# Side-chain swaps in a nanobody against UPF0305 protein RE474_00030

The starting design was a 126-residue nanobody modelled against the UPF0305 protein RE474_00030 from Methanosarcinaceae.

Target sequence (possibly a single domain): MGRIICKAAREYLCTNGGFHINTCELLLLLKKEAANISSEYLARMNEKEAGDIQSPHGSLQYNIQCLARYNRKKYSELKERDCSEISKEIDIGKLEDFTFRINKYMDGYAPGQRDLKEYTRIISTYLTFIAKEPLHPPGMYVNENQTIFENNGAYYCPAKTKHILEEMSLCKYCVCRATD

Starting design: QVQLVETGGGLVQPGGSLRLSCTASGFTFKFHLMNWVRQAPGKGLEWLSGIDPQGFFSYYADSVKGRFTISRDNAKNTLYLQMNSLQPDDTAVYFCAKLGVNIEVAVVIYDDEEYWGQGTQVTVSS

Structure prediction before any mutation:
Amino acid sequence: MGRIICKAAREYLCTNGGFHINTCELLLLLKKEAANISSEYLARMNEKEAGDIQSPHGSLQYNIQCLARYNRKKYSELKERDCSEISKEIDIGKLEDFTFRINKYMDGYAPGQRDLKEYTRIISTYLTFIAKEPLHPPGMYVNENQTIFENNGAYYCPAKTKHILEEMSLCKYCVCRATD
Amino acid sequence: QVQLVETGGGLVQPGGSLRLSCTASGFTFKFHLMNWVRQAPGKGLEWLSGIDPQGFFSYYADSVKGRFTISRDNAKNTLYLQMNSLQPDDTAVYFCAKLGVNIEVAVVIYDDEEYWGQGTQVTVSS
């Protein structure tokens, strides 16, 4: 059994006598964890999205706004989603490795920022294991001329082949396909 | 102590090329979106380019798109700007900067702390 990194997921697995978790059970755990994110943090996120970011502009400002809107939309979506129609078993090893990667990265990237870390983990986990949607929305630029895009019901990232090889990369689990 | 040190500036003729470097210390370079910003004589600051922490996404102002290329080497804590087809209007002090916004794989990060280098002069003149 791999390590269960999320306290709520560990508590659930221990209480319910199982080594297994399905998409509905995971969604309910994510909703429970989302309730612990402070309203002050969420209000600051909304305020920052409404203001212009000084200095950056062009495709960077576009990507910031695109990703912020996507995160806010998916955060609201996961909180409202009814899990009665989702019941697929989740590969617990993949979930544990994914959770480990995010937590390790965020502990280095933003130490001590609990709400940010949980917000990132909850949304990323929802997108990857429940919604089956990309970590970055279609329309985000990866360079001056290429974007993440959707075609015939599949998602594509032109930079995936390069970045999937990084040690702590989440691209390994992202639903986007490579384009090259 | 945080330091950002730019090098590679100088005098170049129109149509020429330069490669700027910025060496970072005192913070965890690989976790931050990094930027190039310039200030022409008597003008305000102009943001030119940015690159995400992993080098996954790169961004350009329209004024330099197609001529400038940003890159980074996280193992060397170094940011680069390759500048081609330089024109007299590119004459400026060029700064390496960590600004108050970052993009992580799946979320936008805001913080109030900015770090700036002292700049390197680029002069494009015949």
């Amino acid at each position: 059994m791999g390590r269960i990194i999320c306290k709520a997921a560990r508590e659930y697995l221990c209480t319910n006598g199982g080594f297994h978790i399905n998409t509905c059970e995971l969604l309910l755990l994510l909703k429970k964890e989302a309730a612990n994110i402070s309203s002050e943090y969420l209000a600051r996120m909304n305020e920052k999205e409404a203001g212009d970011i000084q200095s950056p502009h062009g495709s960077l400002q576009y990507n910031i706004q695109c990703l912020a809107r996507y995160n806010r939309k998916k955060y609201s979506e996961l909180k409202e989603r009814d899990c009665s129609e989702i019941s697929k078993e989740i590969d617990i090893g993949k979930l544990e490795d994914f959770t480990f990667r995010i937590n390790k990265y965020m502990d280095g990237y933003a130490p001590g920022q609990r709400d940010l870390k949980e917000y990132t983990r909850i949304i990323s986990t929802y997108l990857t294991f429940i919604a089956k949607e990309p970590l970055h929305p279609p329309g985000m630029y990866v360079n001056e001329n290429q974007t993440i895009f959707e075609n015939n019901g599949a998602y594509y990232c032109p930079a995936k082949t390069k970045h999937i090889l990084e040690e702590m990369s989440l691209c390994k689990y992202c639903v986007c396909r490579a384009t090259d | 102590q945080v330091q950002l040190v730019e090098t590679g500036g100088g005098l170049v003729q129109p149509g020429g090329s330069l490669r700027l470097s910025c060496t970072a210390s005192g913070f965890t370079f690989k976790f931050h979106l990094m930027n190039w910003v310039r200030q022409a004589p008597g003008k305000g600051l102009e943001w030119l380019s940015g690159i995400d922490p992993q080098g996954f996404f790169s961004y350009y102002a329209d004024s330099v798109k197609g001529r400038f290329t940003i890159s980074r080497d996280n193992a060397k804590n170094t940011l680069y700007l390759q500048m081609n087809s330089l024109q007299p209007d590119d004459t400026a002090v060029y700064f390496c900067a960590k600004l108050g916004v970052n993009i992580e794989v799946a979320v936008v990060i805001y913080d109030d702390e900015e770090y700036w280098g002292q700049g390197t002069q680029v002069t494009v003149s015949s």

The binder's CDR3 lay against target helices bearing I64, L67, Y105 and Y109, with binder Y110 reaching target M45 and K48. CDR2 met target S59, L60, N63, H163 and the loop around V142, while CDR1 and the framework added further contacts. Numbering is sequential along each chain. All structures and binding outcomes here are predictions from modelled interfaces, not measurements.

## Step 1: N102->Y

The CDR3 swap N102->Y was predicted to be harmful and was dropped. The asparagine had rested against target Y109 and hydrogen-bonded to it. The variant could not be placed reliably, so poor accommodation of the larger ring is only a possible explanation.

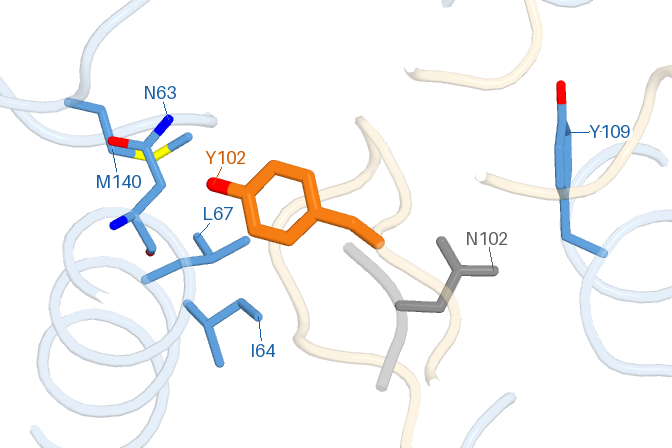
N102->Y, with the old side chain gray, the new one orange and target residues, including L67 and Y109, blue. Dashes in these pictures mark polar contacts in a single prediction; the text counts only contacts that most of the models share.

## Step 2: Y59->I

With Y59->I in CDR2, the modelled interface deteriorated, so tyrosine stayed. It had covered target S59, L60 and N63 and hydrogen-bonded to N63. Isoleucine only grazed the first two, and the binder shifted, suggesting that this shorter, branched side chain fitted the patch poorly.

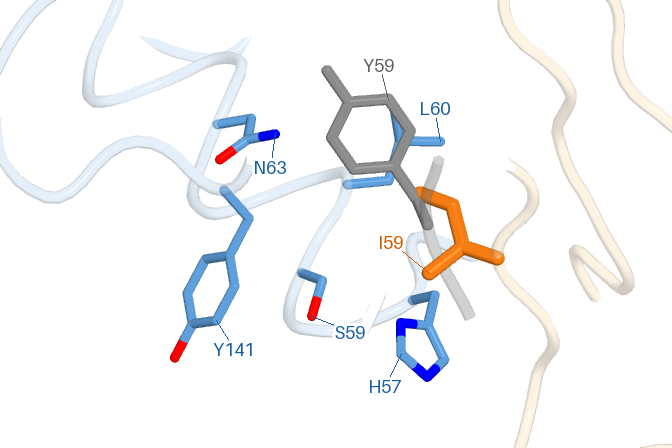
Y59->I beside target S59, L60 and N63.

## Step 3: F31->N

F31->N in CDR1 was predicted to boost binding and entered the working design. Phenylalanine had leaned on target Y105, G108 and Y109. Asparagine kept the Y109 contact and hydrogen-bonded to the G108 backbone, which probably suited a small polar partner. Binder P53 and Q54 also gained contacts with target Y109.

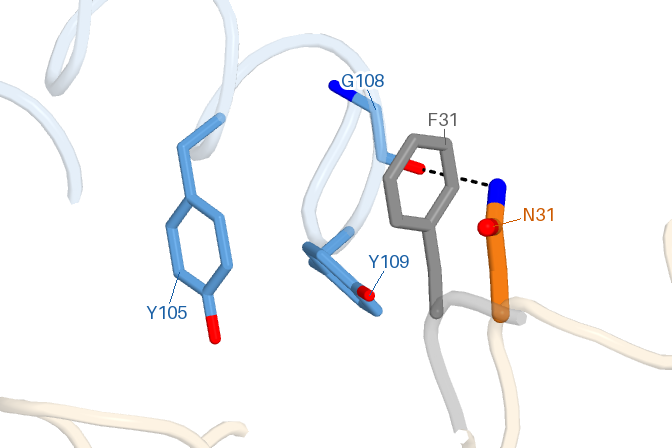
F31->N beside target Y105, G108 and Y109.

## Step 4: F57->L and Y110->H

Together, F57->L in CDR2 and Y110->H in CDR3 had a strongly negative predicted effect and were discarded. Binder F57 had touched target V142, A159 and H163, while binder Y110 met target K48 and made a backbone hydrogen bond to Q113. No dependable placement emerged, and neither swap could be blamed alone.

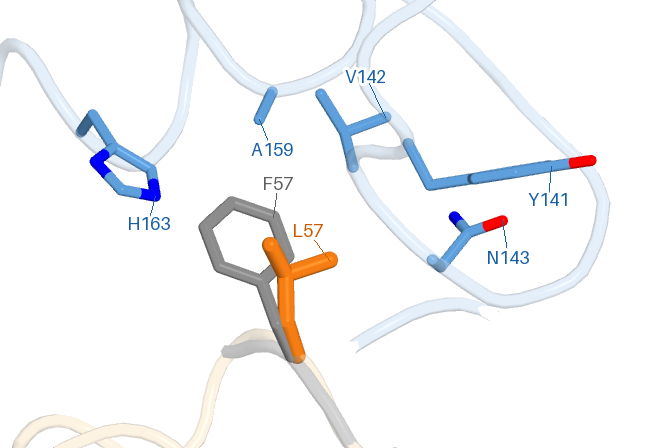
F57->L laid onto the earlier design's pose, near target V142, A159 and H163.

## Step 5: L99->Q and V105->I

The CDR3 pair L99->Q and V105->I was predicted to destabilize the complex greatly and was not kept. Binder L99 had no consistent target contact, whereas V105 lay against target L135 and hydrogen-bonded through its backbone to H136. The variant's position was too uncertain for contacts to explain the loss.

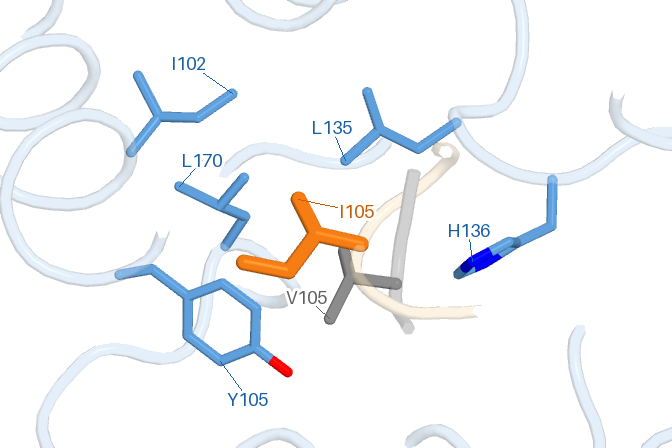
V105->I near target Y105, L135 and H136.

## Step 6: S58->L

S58->L in CDR2 was predicted to be harmless but brought no gain, so serine remained. Both residues merely brushed target E144, consistent with a side chain that contributed little to the interface.

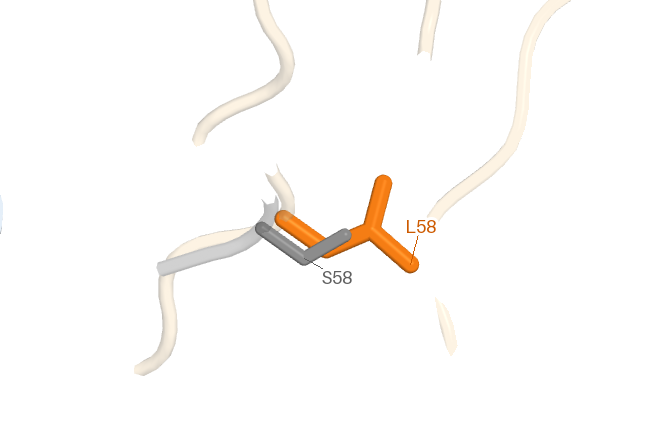
S58->L, with no target residue close enough to be drawn.

## Step 7: F57->W

F57->W left the modelled interface about as favorable as before and was not adopted. Tryptophan kept the contact with target V142 but exchanged A159 and H163 for Y141 and N143. One aromatic footprint apparently substituted for the other.

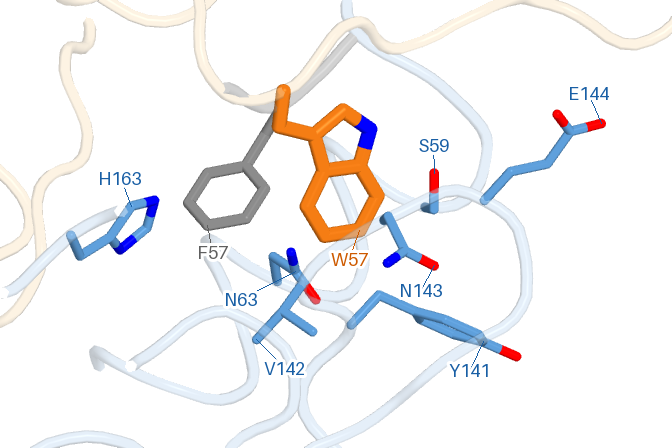
F57->W among target Y141, V142, N143 and H163.

## Step 8: Y110->F

Y110->F was predicted to diminish binding sharply, and tyrosine was retained. Phenylalanine still met target K48 and added I64, but the backbone hydrogen bond to target Q113 disappeared, as did the contact of binder W47 with target P56. Since only a hydroxyl was removed, that group may have helped position the loop.

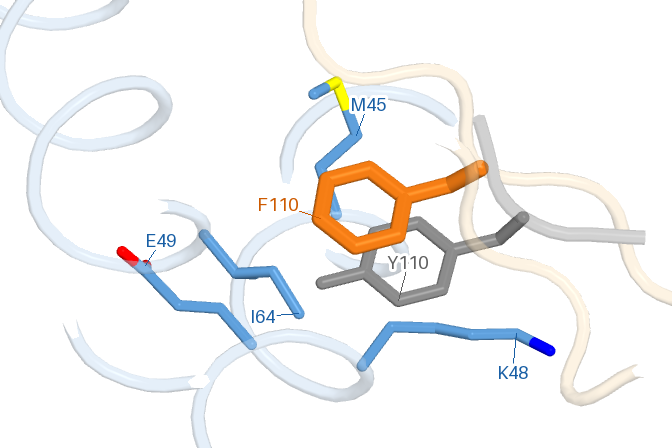
Y110->F near target M45, K48 and I64.

## Step 9: E104->M

The predicted effect of E104->M in CDR3 was positive, and it joined the working design. Methionine stayed against target Y105 and Y109, although glutamate's hydrogen bond to Y105 was lost, along with the bond from the binder V105 backbone to target H136. A flexible nonpolar side chain plausibly suited these rings better than a partly buried charge.

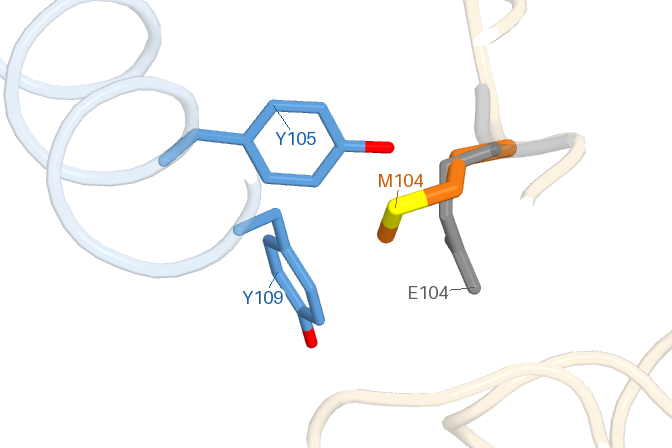
E104->M beside target Y105 and Y109.

## Step 10: S58->T

S58->T was predicted to be harmful and was set aside. Serine had only skimmed target N143 and E144, whereas threonine formed a backbone-to-backbone hydrogen bond with target V142. CDR3 contacts also rearranged, with binder I103 losing target N63 and binder V107 losing target M106. These mixed changes did not clearly explain the decline.

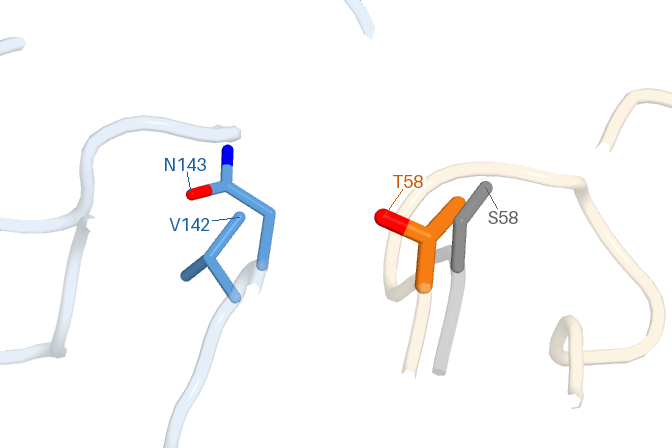
S58->T near target V142 and N143.

## Step 11: Q54->G and M104->P

With Q54->G in CDR2 and M104->P in CDR3, the modelled interface deteriorated severely, and both were rejected. Binder Q54 had hydrogen-bonded to target Y109, and M104 had covered target Y105 and Y109. The variant had no reliable placement. Glycine loosens a backbone and proline restricts it, so either could have disturbed its loop.

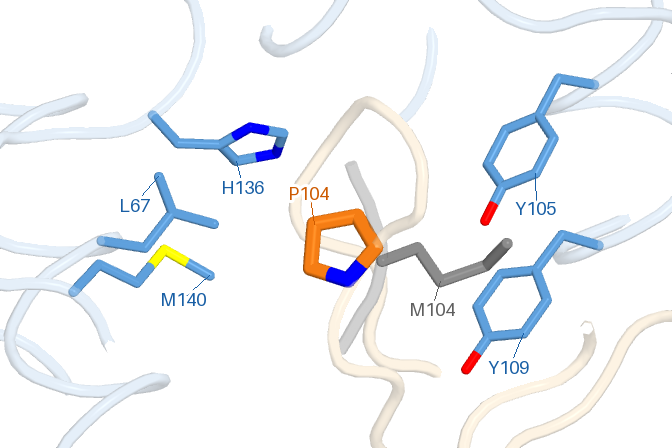
M104->P near target Y105, Y109 and H136.

## Step 12: L33->F and F56->S

Combining L33->F in CDR1 with F56->S in CDR2 was predicted to be very harmful, leaving the working design unchanged. Binder L33 had touched target L60, and F56 had lain along target K162, H163 and E166. How the variant sat was uncertain, but crowding at 33 or lost aromatic surface at 56 may have contributed.

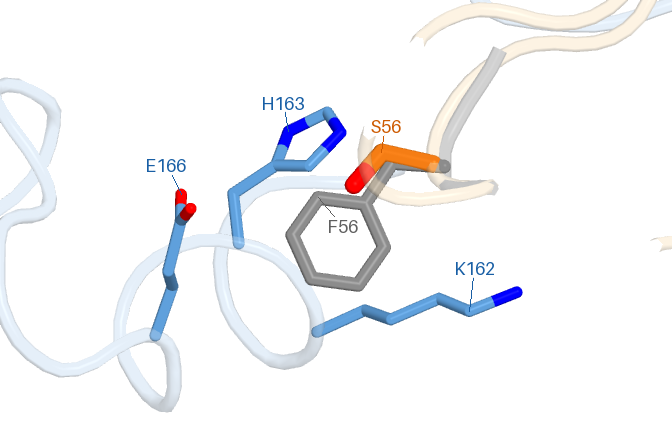
F56->S laid onto the earlier design's pose, near target K162, H163 and E166.

## Step 13: F57->S and I103->L

F57->S with the CDR3 swap I103->L was predicted to diminish binding greatly, and neither was kept. Serine hydrogen-bonded to the target V142 backbone but gave up the ring's packing against H136, V142 and H163. Leucine kept target N63 and reached L60 while leaving I64, L67 and M140. Lost nonpolar contact at either site could account for the result.

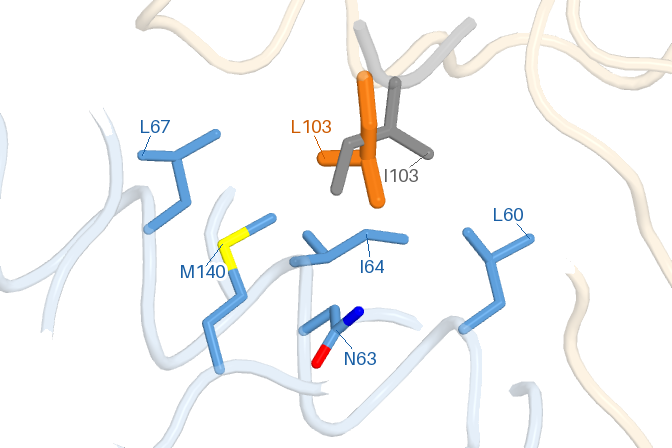
I103->L among target L60, N63, I64, L67 and M140.

## Step 14: M104->G and Y110->V

The predicted effect of M104->G with Y110->V was strongly negative, and the pair was dropped. Glycine made a backbone hydrogen bond to target Y109 but had no side chain to cover it or Y105. Valine kept target K48 but lost the bond to Q113. The smaller residues probably left CDR3 less well supported.

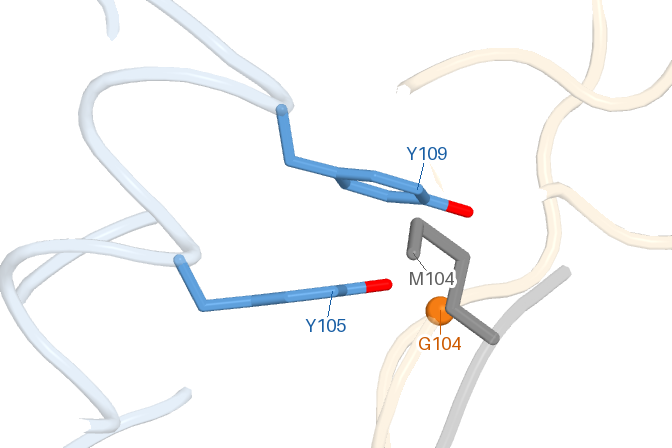
M104->G beside target Y105 and Y109.

## Step 15: S58->K and Y59->L

S58->K and Y59->L together were predicted to stabilize the complex and were carried forward. Lysine paired its backbone with that of target V142, although its charge lay near the like charge of target K162. Leucine retained target S59, L60 and N63 and added Y141. A closer fit to this target loop may have outweighed any repulsion, but neither swap was tested alone.

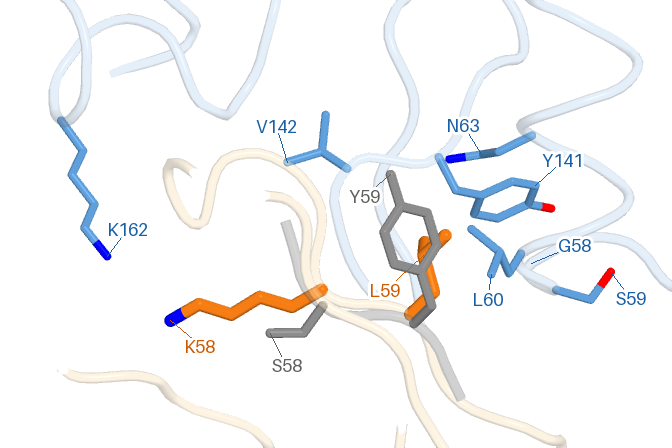
Y59->L and S58->K near target L60, N63, Y141, V142 and K162.

## Step 16: L59->Y and M104->P

The modelled interface deteriorated markedly with L59->Y and M104->P, so both were discarded. Tyrosine hydrogen-bonded to target N63 but lost Y141, while proline still touched target Y105 and Y109. The binder shifted, and its K58 lost the backbone bond to target V142. Proline may have strained CDR3, though its effect was not isolated.

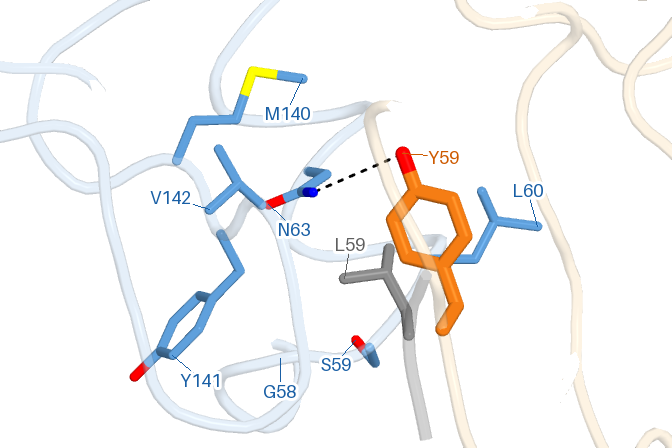
L59->Y near target S59, L60, N63 and Y141.

## Step 17: K58->T and A106->G

K58->T with the CDR3 swap A106->G was predicted to be helpful, and both entered the working design. Threonine preserved the backbone bond to target V142 without placing a positive charge near K162. Glycine gave up alanine's contact with target L135 but hydrogen-bonded through its backbone to H136 as well as N71. Either change might explain the gain. Threonine had fared worse than serine in step 10, so it cannot be assumed generally favorable here.

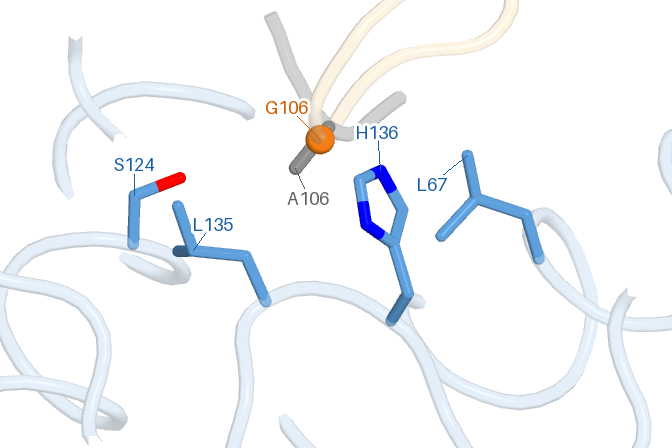
A106->G near target L67, L135 and H136.

## The resulting design and what the predictions favor

The best design of the series came from step 17 and was predicted to bind far better than the start. It carried F31->N, S58->T, Y59->L, E104->M and A106->G, and its interface was modelled with confidence.

Final design: QVQLVETGGGLVQPGGSLRLSCTASGFTFKNHLMNWVRQAPGKGLEWLSGIDPQGFFTLYADSVKGRFTISRDNAKNTLYLQMNSLQPDDTAVYFCAKLGVNIMVGVVIYDDEEYWGQGTQVTVSS

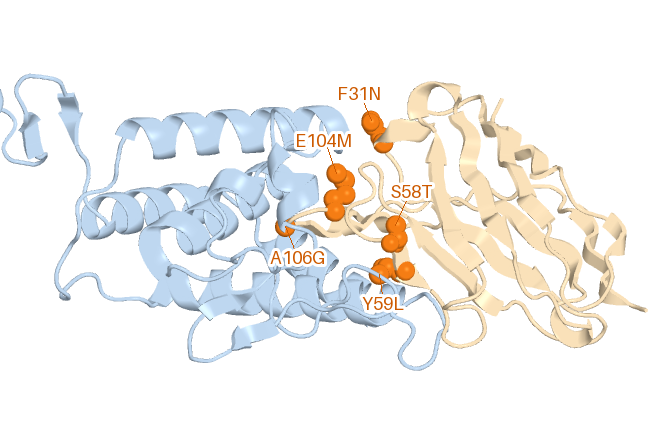
The final complex, with the target pale blue, the binder pale orange and side chains that differ from the start as orange spheres.

The predictions favor a largely nonpolar CDR3, with binder I103 and V108 against target I64 and L67, and methionine rather than glutamate at 104 against target Y105 and Y109. Nearby, they favor asparagine at binder 31, bonded to the target G108 backbone, and asparagine over tyrosine at 102. At binder 110, beside target K48, tyrosine is strongly preferred even to phenylalanine.

In CDR2, the predictions favor aromatic rings at 56 and 57 near target H136 and H163, with tryptophan tolerated at 57. Binder L59, T58 and G106 are supported only as parts of paired swaps, and a backbone bond to target V142 is not sufficient by itself. The predictions argue against isoleucine at binder 59 and, less directly because the swaps came in pairs, against proline or glycine at 104 and the loss of either of those CDR2 rings.